# Designing an antibody against a bacterial DUF411 protein

A cysteine, set in a loop just after a proline and a serine, is the landmark of this site on a bacterial DUF411 domain-containing protein. The binder is an antibody Fv, with its heavy and light chains each numbered sequentially. All structures and effects described here are computed predictions, evaluated at the interface rather than measured.

Target: MRKTIFTAIASAVMFVGGAAHAATMTVYKSPSCGCCGKWVEHVEKHGFKVTTVPTADVMTVKKTLGVPQSLASCHTTKVGNYVIEGHVPAVDIKRLLATKPKVRGIAVAGMPMGSPGMEHGHHREPYATVAFDAAGKTKVFAQH

Starting antibody: VH: QVQLQESGPGLVKPSQTLSLTCTVSAYTITKEVLWNWIRQHPGKGLEWIGYIDDKGITEYNPSLKSRVTISRDTSKNQFSLKLSSVTAADTAVYYCARFDNKAATASWGQGTTLTVSS VL: DIQMTQSPSSLSASVGDRVTITCRASQNVFNMLAWYQQKPGKVPKPLIYSAFGLQSGVPSRFSGSGSGTDFTLTISSLQPEDVATYFCHQAFMAPFTFGAGTKLELK

This is the structural model for those sequences.
């Protein structure tokens, strides 16, 4: 009188309890940055949650977050432990967060025409997304 | 349509404190907005005095910082400027202005003249 | 502090002339440069935002160009109502600063 009970343990990939947090961006922008709003719209369309912080001295924020002066743009964003400087395409930010390289962040220097939030008619400039480390050393991350 | 109106004494004696109030009329969105004071000396250009933001955070022109206080009274839709220890050099037209950070636009009051004279 | 240098300080032009006014920032303000028009006894009126953006209700003969440190306001064909003083303004970094102005007169 012994019943053999086969309990199939389903490898349940069906449920991961707990709150999934959207990747949250804090965007520090100077008070009159209109193109920052278009960039924010771009990253929101790609699934990022954004909080904007109008900042009277955005250059001090850049220095505190370790943005090299040569890579500076109109706004600076923090996401997780990474710094995103300027009009970086969402695809590059997603790759950064997926691959988690040992860098401080990525940047698009200045405000190149045709970068996200800088679309003005048919004007386009080639630009690169550049990774930078804590020492300010740089490497091309993506070419656009 | 937002409108701003300055009010104040018009004439102040040297060493006194100037006190100006900006009344904001019509409903407006205050998020990501800077509430500024700006002045224009006779026959000269414009000088930014400072702002207060929607969180009560202030920034002041370093040239005036030791003498300036900007505050707000949200219950009255007002923000105010106090400038202490005035001299003849503070004689100017004083404007209040709403800078909308997101839209990069500005709305200005019509200005009020302040004269500092004995 | 970011200093804004306007040039010229004054100019005279005839109706129909192309007018250019320049503004130089002492450090990079990216595109956070605005142009204002002020008529005697009036409050400054915004014309151009973000270096090139035309404010609502401003005639298309006005245009702005430049980025970084060097900026230009252009009136393609001067009209009598354009007689005014023109100011540039940066709001990239406090203290926010204005140019000294360019007084535009008719010949």
């Amino acid at each position: 009188m012994r019943k053999t009970i086969f309990t199939a343990i389903a490898s349940a990939v069906m449920f991961v309890g707990g709150a999934a947090h959207a990747a949250t961006m804090t965007v520090y922008k100077s008070p009159s940055c209109g193109c920052c709003g278009k960039w924010v719209e771009h990253v929101e369309k790609h699934g990022f949650k954004v909080t904007t912080v109008p900042t009277a001295d955005v250059m001090t924020v850049k220095k505190t977050l370790g943005v090299p002066q040569s890579l500076a743009s109109c706004h600076t964003t923090k996401v997780g432990n990474y710094v995103i400087e300027g009009h970086v395409p969402a695809v590059d930010i997603k790759r950064l967060l997926a691959t988690k390289p040992k860098v401080r962040g990525i940047a698009v220097a200045g405000m190149p025409m045709g970068s996200p939030g800088m679309e003005h008619g048919h004007h386009r400039e080639p630009y690169a997304t550049v990774a930078f480390d804590a020492a300010g050393k740089t490497k091309v991350f993506a070419q656009h | 349509q937002v409108q701003l109106q300055e009010s104040g004494p018009g004439l102040v004696k040297p060493s006194q404190t100037l006190s100006l109030t900006c009344t904001v009329s019509a409903y407006t969105i205050t998020k990501e907005v800077l509430w500024n004071w700006i002045r224009q000396h006779p026959g000269k250009g414009l000088e930014w005095i400072g702002y207060i933001d929607d969180k009560g955070i202030t920034e002041y022109n370093p040239s005036l910082k030791s003498r300036v206080t900007i505050s707000r009274d949200t219950s009255k839709n007002q923000f105010s400027l106090k400038l202490s220890s005035v001299t003849a050099a503070d004689t100017a037209v004083y404007y209040c202005a709403r800078f909308d950070n997101k839209a990069a636009t500005a709305s200005w009051g019509q200005g009020t003249t302040l004269t500092v004279s004995s | 502090d970011i200093q804004m240098t306007q040039s010229p300080s004054s100019l005279s032009a005839s109706v129909g002339d192309r007018v250019t006014i320049t503004c130089r920032a002492s450090q990079n303000v990216f595109n956070m440069l605005a142009w204002y028009q002020q008529k005697p006894g009036k409050v400054p009126k915004p014309l151009i935002y973000s270096a090139f953006g035309l404010q609502s209700g401003v005639p298309s003969r006005f245009s702005g160009s430049g980025s970084g440190t060097d900026f230009t306001l252009t009136i393609s064909s001067l009209q009598p109502e354009d007689v005014a003083t023109y100011f540039c303004h940066q709001a990239f970094m406090a203290p926010f600063t204005f140019g000294a102005g360019t007084k535009l007169e008719l010949k």

Each step is compared with the parent, the best design so far.

## Step 1: heavy E32D + light A91N

What happens with a shorter acid in CDR-H1 and an amide in CDR-L3?

Result: The pair is predicted to be neutral, so the parent stays. Heavy Glu32 only grazes target Lys29, whereas Asp32 forms a salt bridge with it. Light Asn91 packs against target Ser32 and makes a backbone hydrogen bond to it. Light Met32, however, loses target Cys74, which may offset these gains.

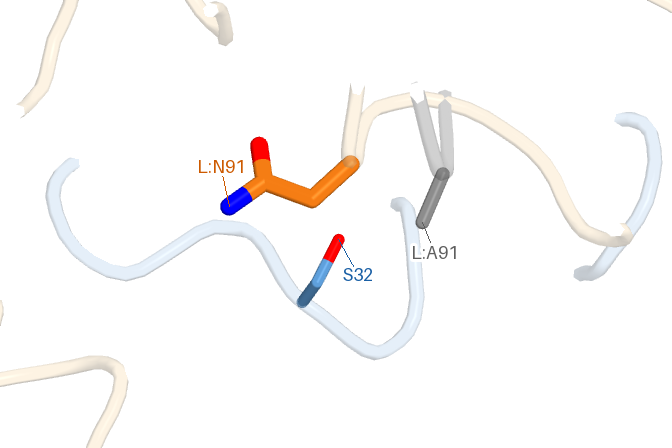
Light A91N beside target Ser32, with the old side chain gray, the new one orange and target residues blue, as in all close-ups. Here and below, any dashes link polar atoms that lie close in one sampled model; the discussion ignores those that don't recur across predictions.

## Step 2: heavy E59M + heavy A104T + light A94Y

How do these substitutions in CDR-H2, CDR-H3 and CDR-L3 fare?

Result: Predicted affinity is lower, and all are dropped. Heavy Met59 rests on target Ala56 as glutamate did, and heavy Thr104, like alanine, finds no steady partner. Light Tyr94 keeps the backbone hydrogen bond with Ala56 and adds target Pro31, but light Met93 loses target Met59. The bulky ring may disturb its neighbor, though no mutation is isolated here.

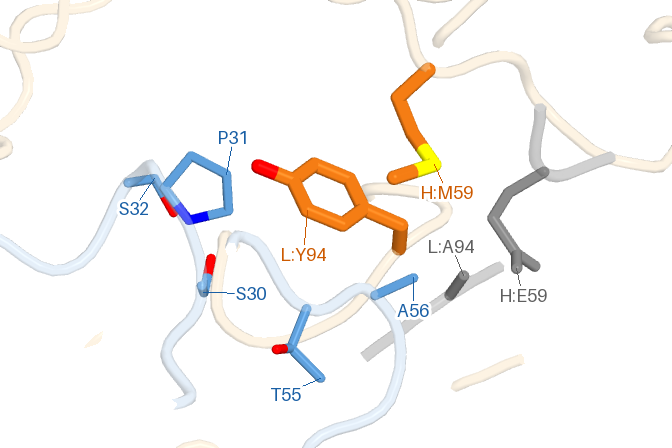
Light A94Y and heavy E59M near target Pro31 and Ala56.

## Step 3: heavy E32I + heavy A104Y + light M32I

What do two isoleucines and a tyrosine bring?

Result: This variant is expected to be a much weaker binder and is discarded. Heavy Ile32 settles on target Thr52, while heavy Tyr104 reaches Gly34 and Lys38 and hydrogen bonds to the Cys35 backbone. Light Ile32 keeps target Ser32 and Cys33 but, unlike methionine, misses Cys74. Light Phe96 also leaves target Pro31. New contacts evidently do not guarantee a better fit.

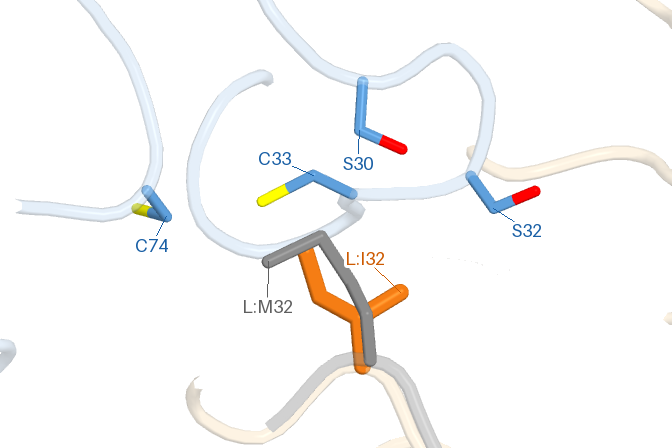
Light M32I near target Ser32, Cys33 and Cys74.

## Step 4: light M32F

What if an aromatic ring replaces this CDR-L1 methionine?

Result: The mutation is expected to enhance affinity, and it enters the parent. Light Phe32 keeps methionine's contacts with target Ser32, Cys33 and Cys74 and adds Met111. Aromatic rings pack well against sulfur-containing side chains, which probably explains the fit. Elsewhere, heavy Lys102 gains a salt bridge with target Glu41, and light Phe30 trades target Cys74 for Gly110.

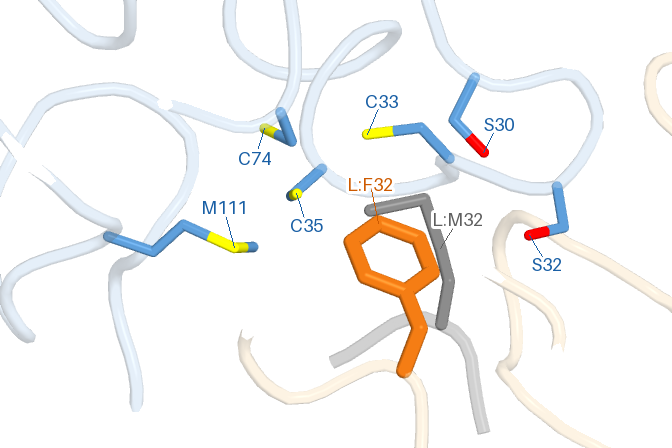
Light M32F among target Cys33, Cys74 and Met111.

## Step 5: heavy Y51L + light N31V + light F32I

How does the interface respond to three aliphatic replacements?

Result: The predicted effect is strongly negative, leaving the parent unchanged. Heavy Leu51 gives up tyrosine's packing on target Pro31. Light Val31 meets target Met111 more closely than asparagine did, but light Ile32 loses Ser32, Cys74 and Met111, touching Ser30 and Cys33. Heavy Asn101 also lets go of target Pro31 and Ser32. Removing either ring could account for the drop.

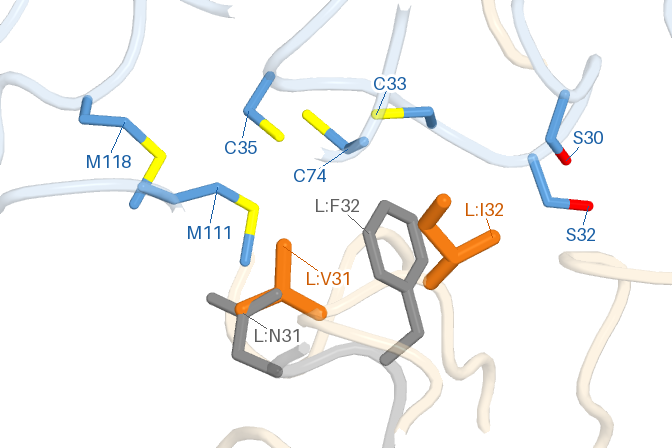
Light F32I and N31V near target Cys33, Cys74 and Met111.

## Step 6: heavy E32L + light F32I

What follows when both chains carry a branched hydrocarbon at position 32?

Result: Predicted affinity is far lower, and neither mutation is kept. Heavy Leu32 packs on target Lys29, where glutamate only brushed the Cys33 region. Light Ile32 retains just Cys33 from phenylalanine's partners. Every variant with this isoleucine fares poorly, suggesting that it cannot span the patch, although it always comes with other mutations.

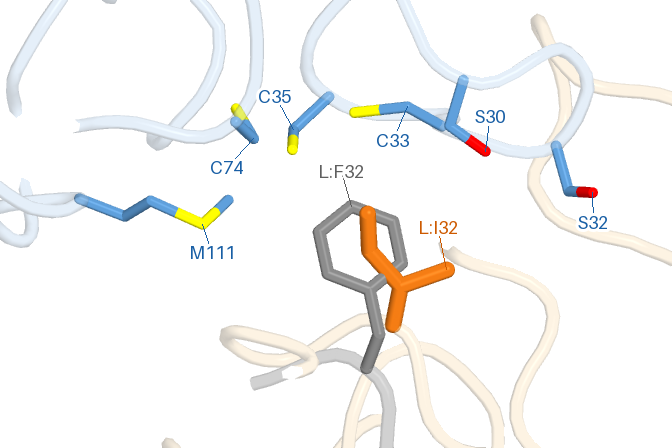
Light F32I facing target Cys33, Cys74 and Met111.

## Step 7: light M93K

What does a positive charge do beside target Asp57?

Result: The change is predicted to be highly deleterious, so methionine stays. Light Met93 lies against target Asp57 and Met59. Lysine keeps Asp57, without a salt bridge, and loses Met59, while light Phe92 loses target Cys74. A charged tip is probably a poor substitute for methionine on this partly nonpolar surface.

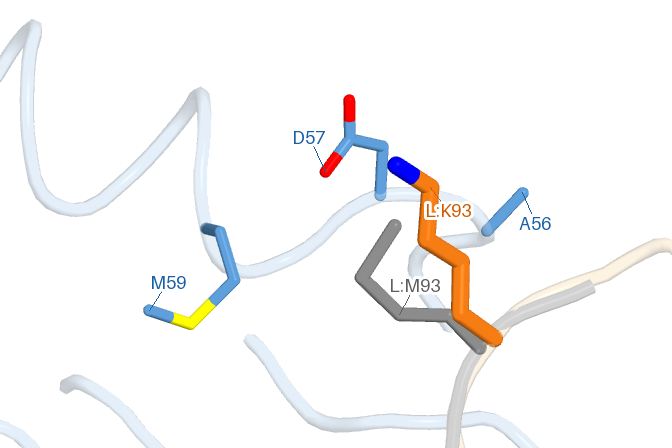
Light M93K beside target Asp57 and Met59.

## Step 8: heavy L34G + light F92Y

What comes of removing one side chain and adding a hydroxyl to another?

Result: A much weaker binder is expected, and the parent stands. Previously, heavy Leu34 packs on target Ser32, and light Phe92 on Ser30, Val58, Met59 and Cys74. The variant yields no reliable binding arrangement, so its contacts are unknown. Glycine might leave a cavity, or the hydroxyl might sit badly among nonpolar groups.

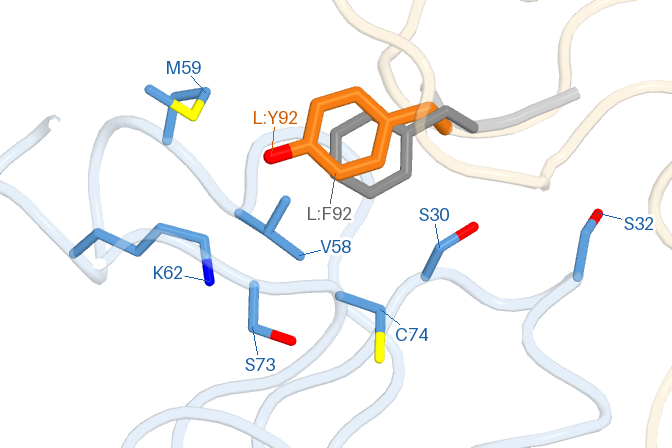
Light F92Y near target Ser30, Val58, Met59 and Cys74.

## Step 9: heavy A104Q + light A91N

How do amides compare with alanines in the two CDR3 loops?

Result: The predicted effect is positive, and both mutations carry forward. Heavy Gln104 hydrogen bonds to the backbone of target Ser32, where alanine had no steady contact. Light Asn91 keeps its backbone hydrogen bond to that serine and adds packing, and heavy Phe99 closes in too. Surrounding this small polar residue seems useful. Light A91N was part of a neutral pair in step 1, so the benefit may depend on glutamine or on the changed parent.

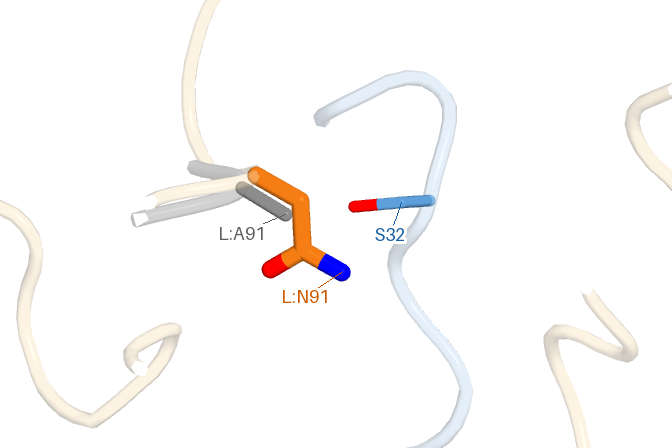
Light A91N next to target Ser32.

## Step 10: heavy F99L + light M93K

What happens when leucine in CDR-H3 accompanies lysine in CDR-L3?

Result: The pair is expected to reduce affinity sharply and is set aside. Light Lys93 now forms a salt bridge with target Asp57, but light Ala94 loses its packing and backbone hydrogen bond with Ala56. Heavy Leu99 only skims target Ser32, which phenylalanine packed against, and heavy Gln104 loses its bond there. The salt bridge apparently cannot repay these losses.

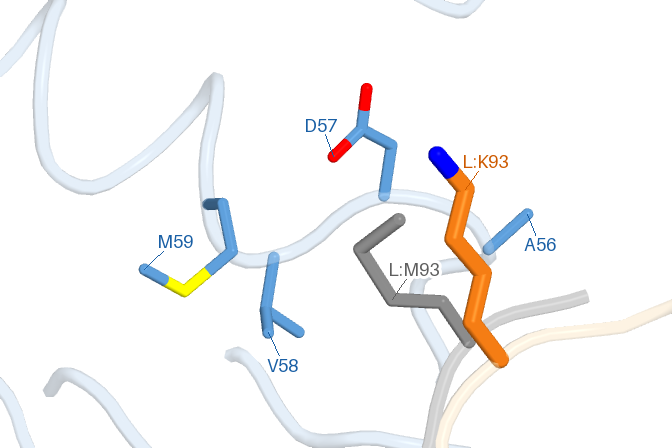
Light M93K near target Ala56 and Asp57.

## Step 11: heavy I57R + heavy N101I + heavy K102R

What do two arginines and an isoleucine do in the heavy loops?

Result: Predicted affinity is higher, making this the new parent. Heavy Arg57 reaches target Pro54, where isoleucine had no lasting partner. Heavy Ile101 still packs on target Ser32 but gives up asparagine's hydrogen bond to the Pro31 backbone. Heavy Arg102 keeps the Glu41 salt bridge and also lies against Gly37. Glycine leaves the target helix exposed, plausibly suiting arginine's long, flat-ended side chain. The credit belongs to the three mutations together.

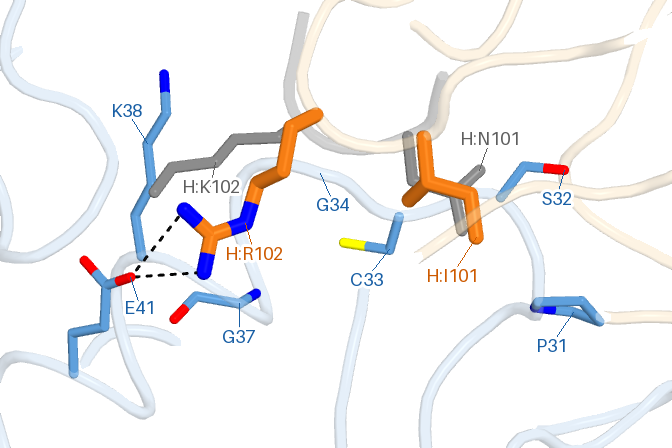
Heavy N101I and K102R near target Ser32, Gly37 and Glu41.

## Step 12: heavy L34V + heavy R102K

How much do two conservative swaps matter?

Result: They are predicted to be deleterious and are not retained. Heavy Leu34 packs on target Pro31 and Ser32, while the shorter valine scarcely reaches Pro31. Heavy Lys102 preserves the Glu41 salt bridge but loses Gly37. With charge unchanged, lost packing is the likely cause.

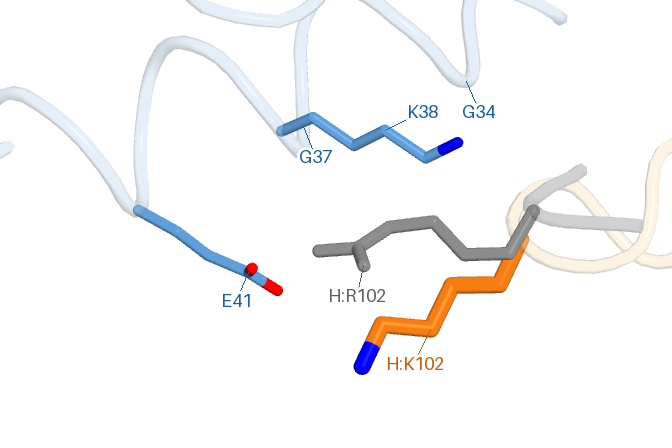
Heavy R102K beside target Gly37 and Glu41.

## Step 13: heavy I101P + light M93Q

What is the effect of proline in CDR-H3 with glutamine in CDR-L3?

Result: The variant is expected to be a weaker binder, so the parent remains. Heavy Pro101 packs on target Ser32 as isoleucine did. Light Gln93 keeps target Asp57, adds packing on Met59, and hydrogen bonds to Asp57 and the Met59 backbone. These contacts do not explain the decline; proline may strain the loop.

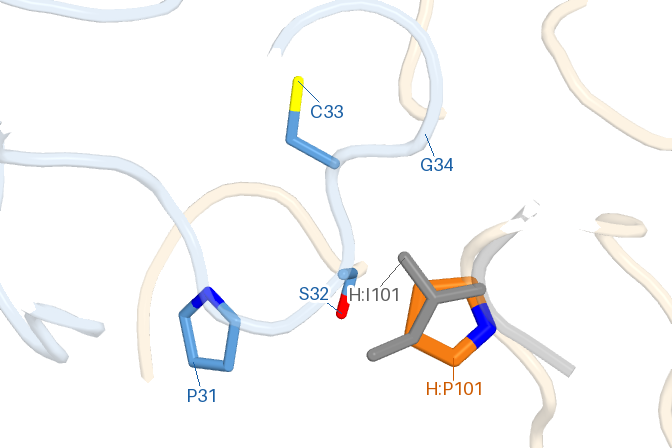
Heavy I101P beside target Ser32.

## Step 14: light F92E

How does an acid compare with this CDR-L3 ring?

Result: Predicted affinity is much lower, and phenylalanine is retained. Light Glu92 keeps the backbone hydrogen bond to target Ser30 but loses the packing on Ser30, Val58 and Met59. Light Ala94 also detaches from target Ala56. This single mutation suggests that the patch needs nonpolar bulk, which may also steady the neighboring loop residues.

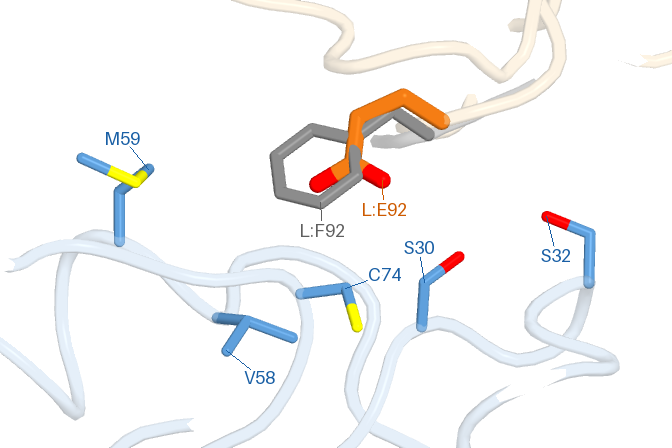
Light F92E near target Ser30, Val58 and Met59.

## Step 15: light F30L + light N31R

What changes with leucine and arginine in CDR-L1?

Result: The predicted effect is negligible, and the parent is kept. Light Leu30 holds target Ser73 and Met111, exchanging Ala72 for Cys74. Light Arg31 only brushes Met111, on which asparagine packed, while light Met93 gains target Val58 and Met59. This edge appears fairly tolerant.

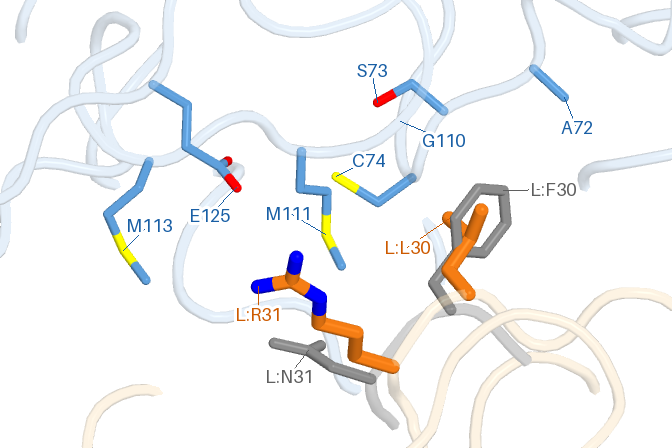
Light F30L and N31R near target Ser73, Cys74 and Met111.

## The resulting design

The best design is the parent from step 11, carrying heavy I57R + N101I + K102R + A104Q and light M32F + A91N. Its predicted affinity is far higher than that of the starting antibody, and its interface is modelled with confidence.

Final antibody: VH: QVQLQESGPGLVKPSQTLSLTCTVSAYTITKEVLWNWIRQHPGKGLEWIGYIDDKGRTEYNPSLKSRVTISRDTSKNQFSLKLSSVTAADTAVYYCARFDIRAQTASWGQGTTLTVSS VL: DIQMTQSPSSLSASVGDRVTITCRASQNVFNFLAWYQQKPGKVPKPLIYSAFGLQSGVPSRFSGSGSGTDFTLTISSLQPEDVATYFCHQNFMAPFTFGAGTKLELK

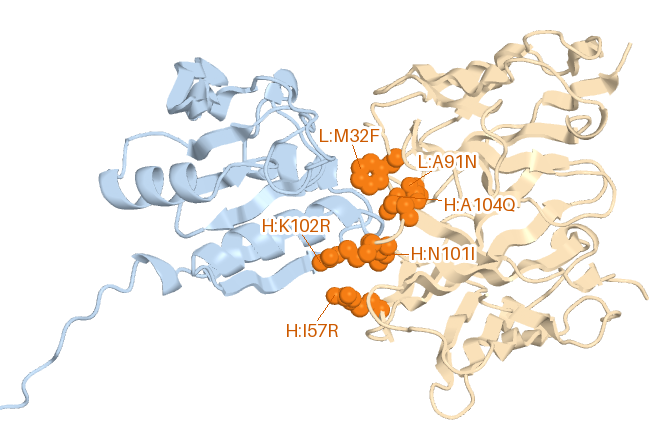
The whole final complex, with the target pale blue, the antibody pale orange and side chains that differ from the start as orange spheres.

## What this target wants

The predictions favor phenylalanine at light 32, against target Cys33, Cys74 and Met111, and at light 92, against Val58 and Met59. Methionine suits light 93, with alanine at light 94 keeping its backbone hydrogen bond to target Ala56. Single mutations support the choices at light 32, 92 and 93 most directly.

Combined mutations point to enclosing target Pro31 and Ser32 with bulky heavy Leu34, Tyr51, Phe99 and Ile101, together with the amides of heavy Gln104 and light Asn91. They also favor arginine at heavy 102, beside target Gly37 and Glu41, and at heavy 57, beside Pro54.

The models argue against glutamate at light 92, lysine at light 93 and, less directly, isoleucine at light 32 or smaller side chains around the target's Pro31 loop. Here, a new salt bridge or hydrogen bond is not expected to make up for lost packing.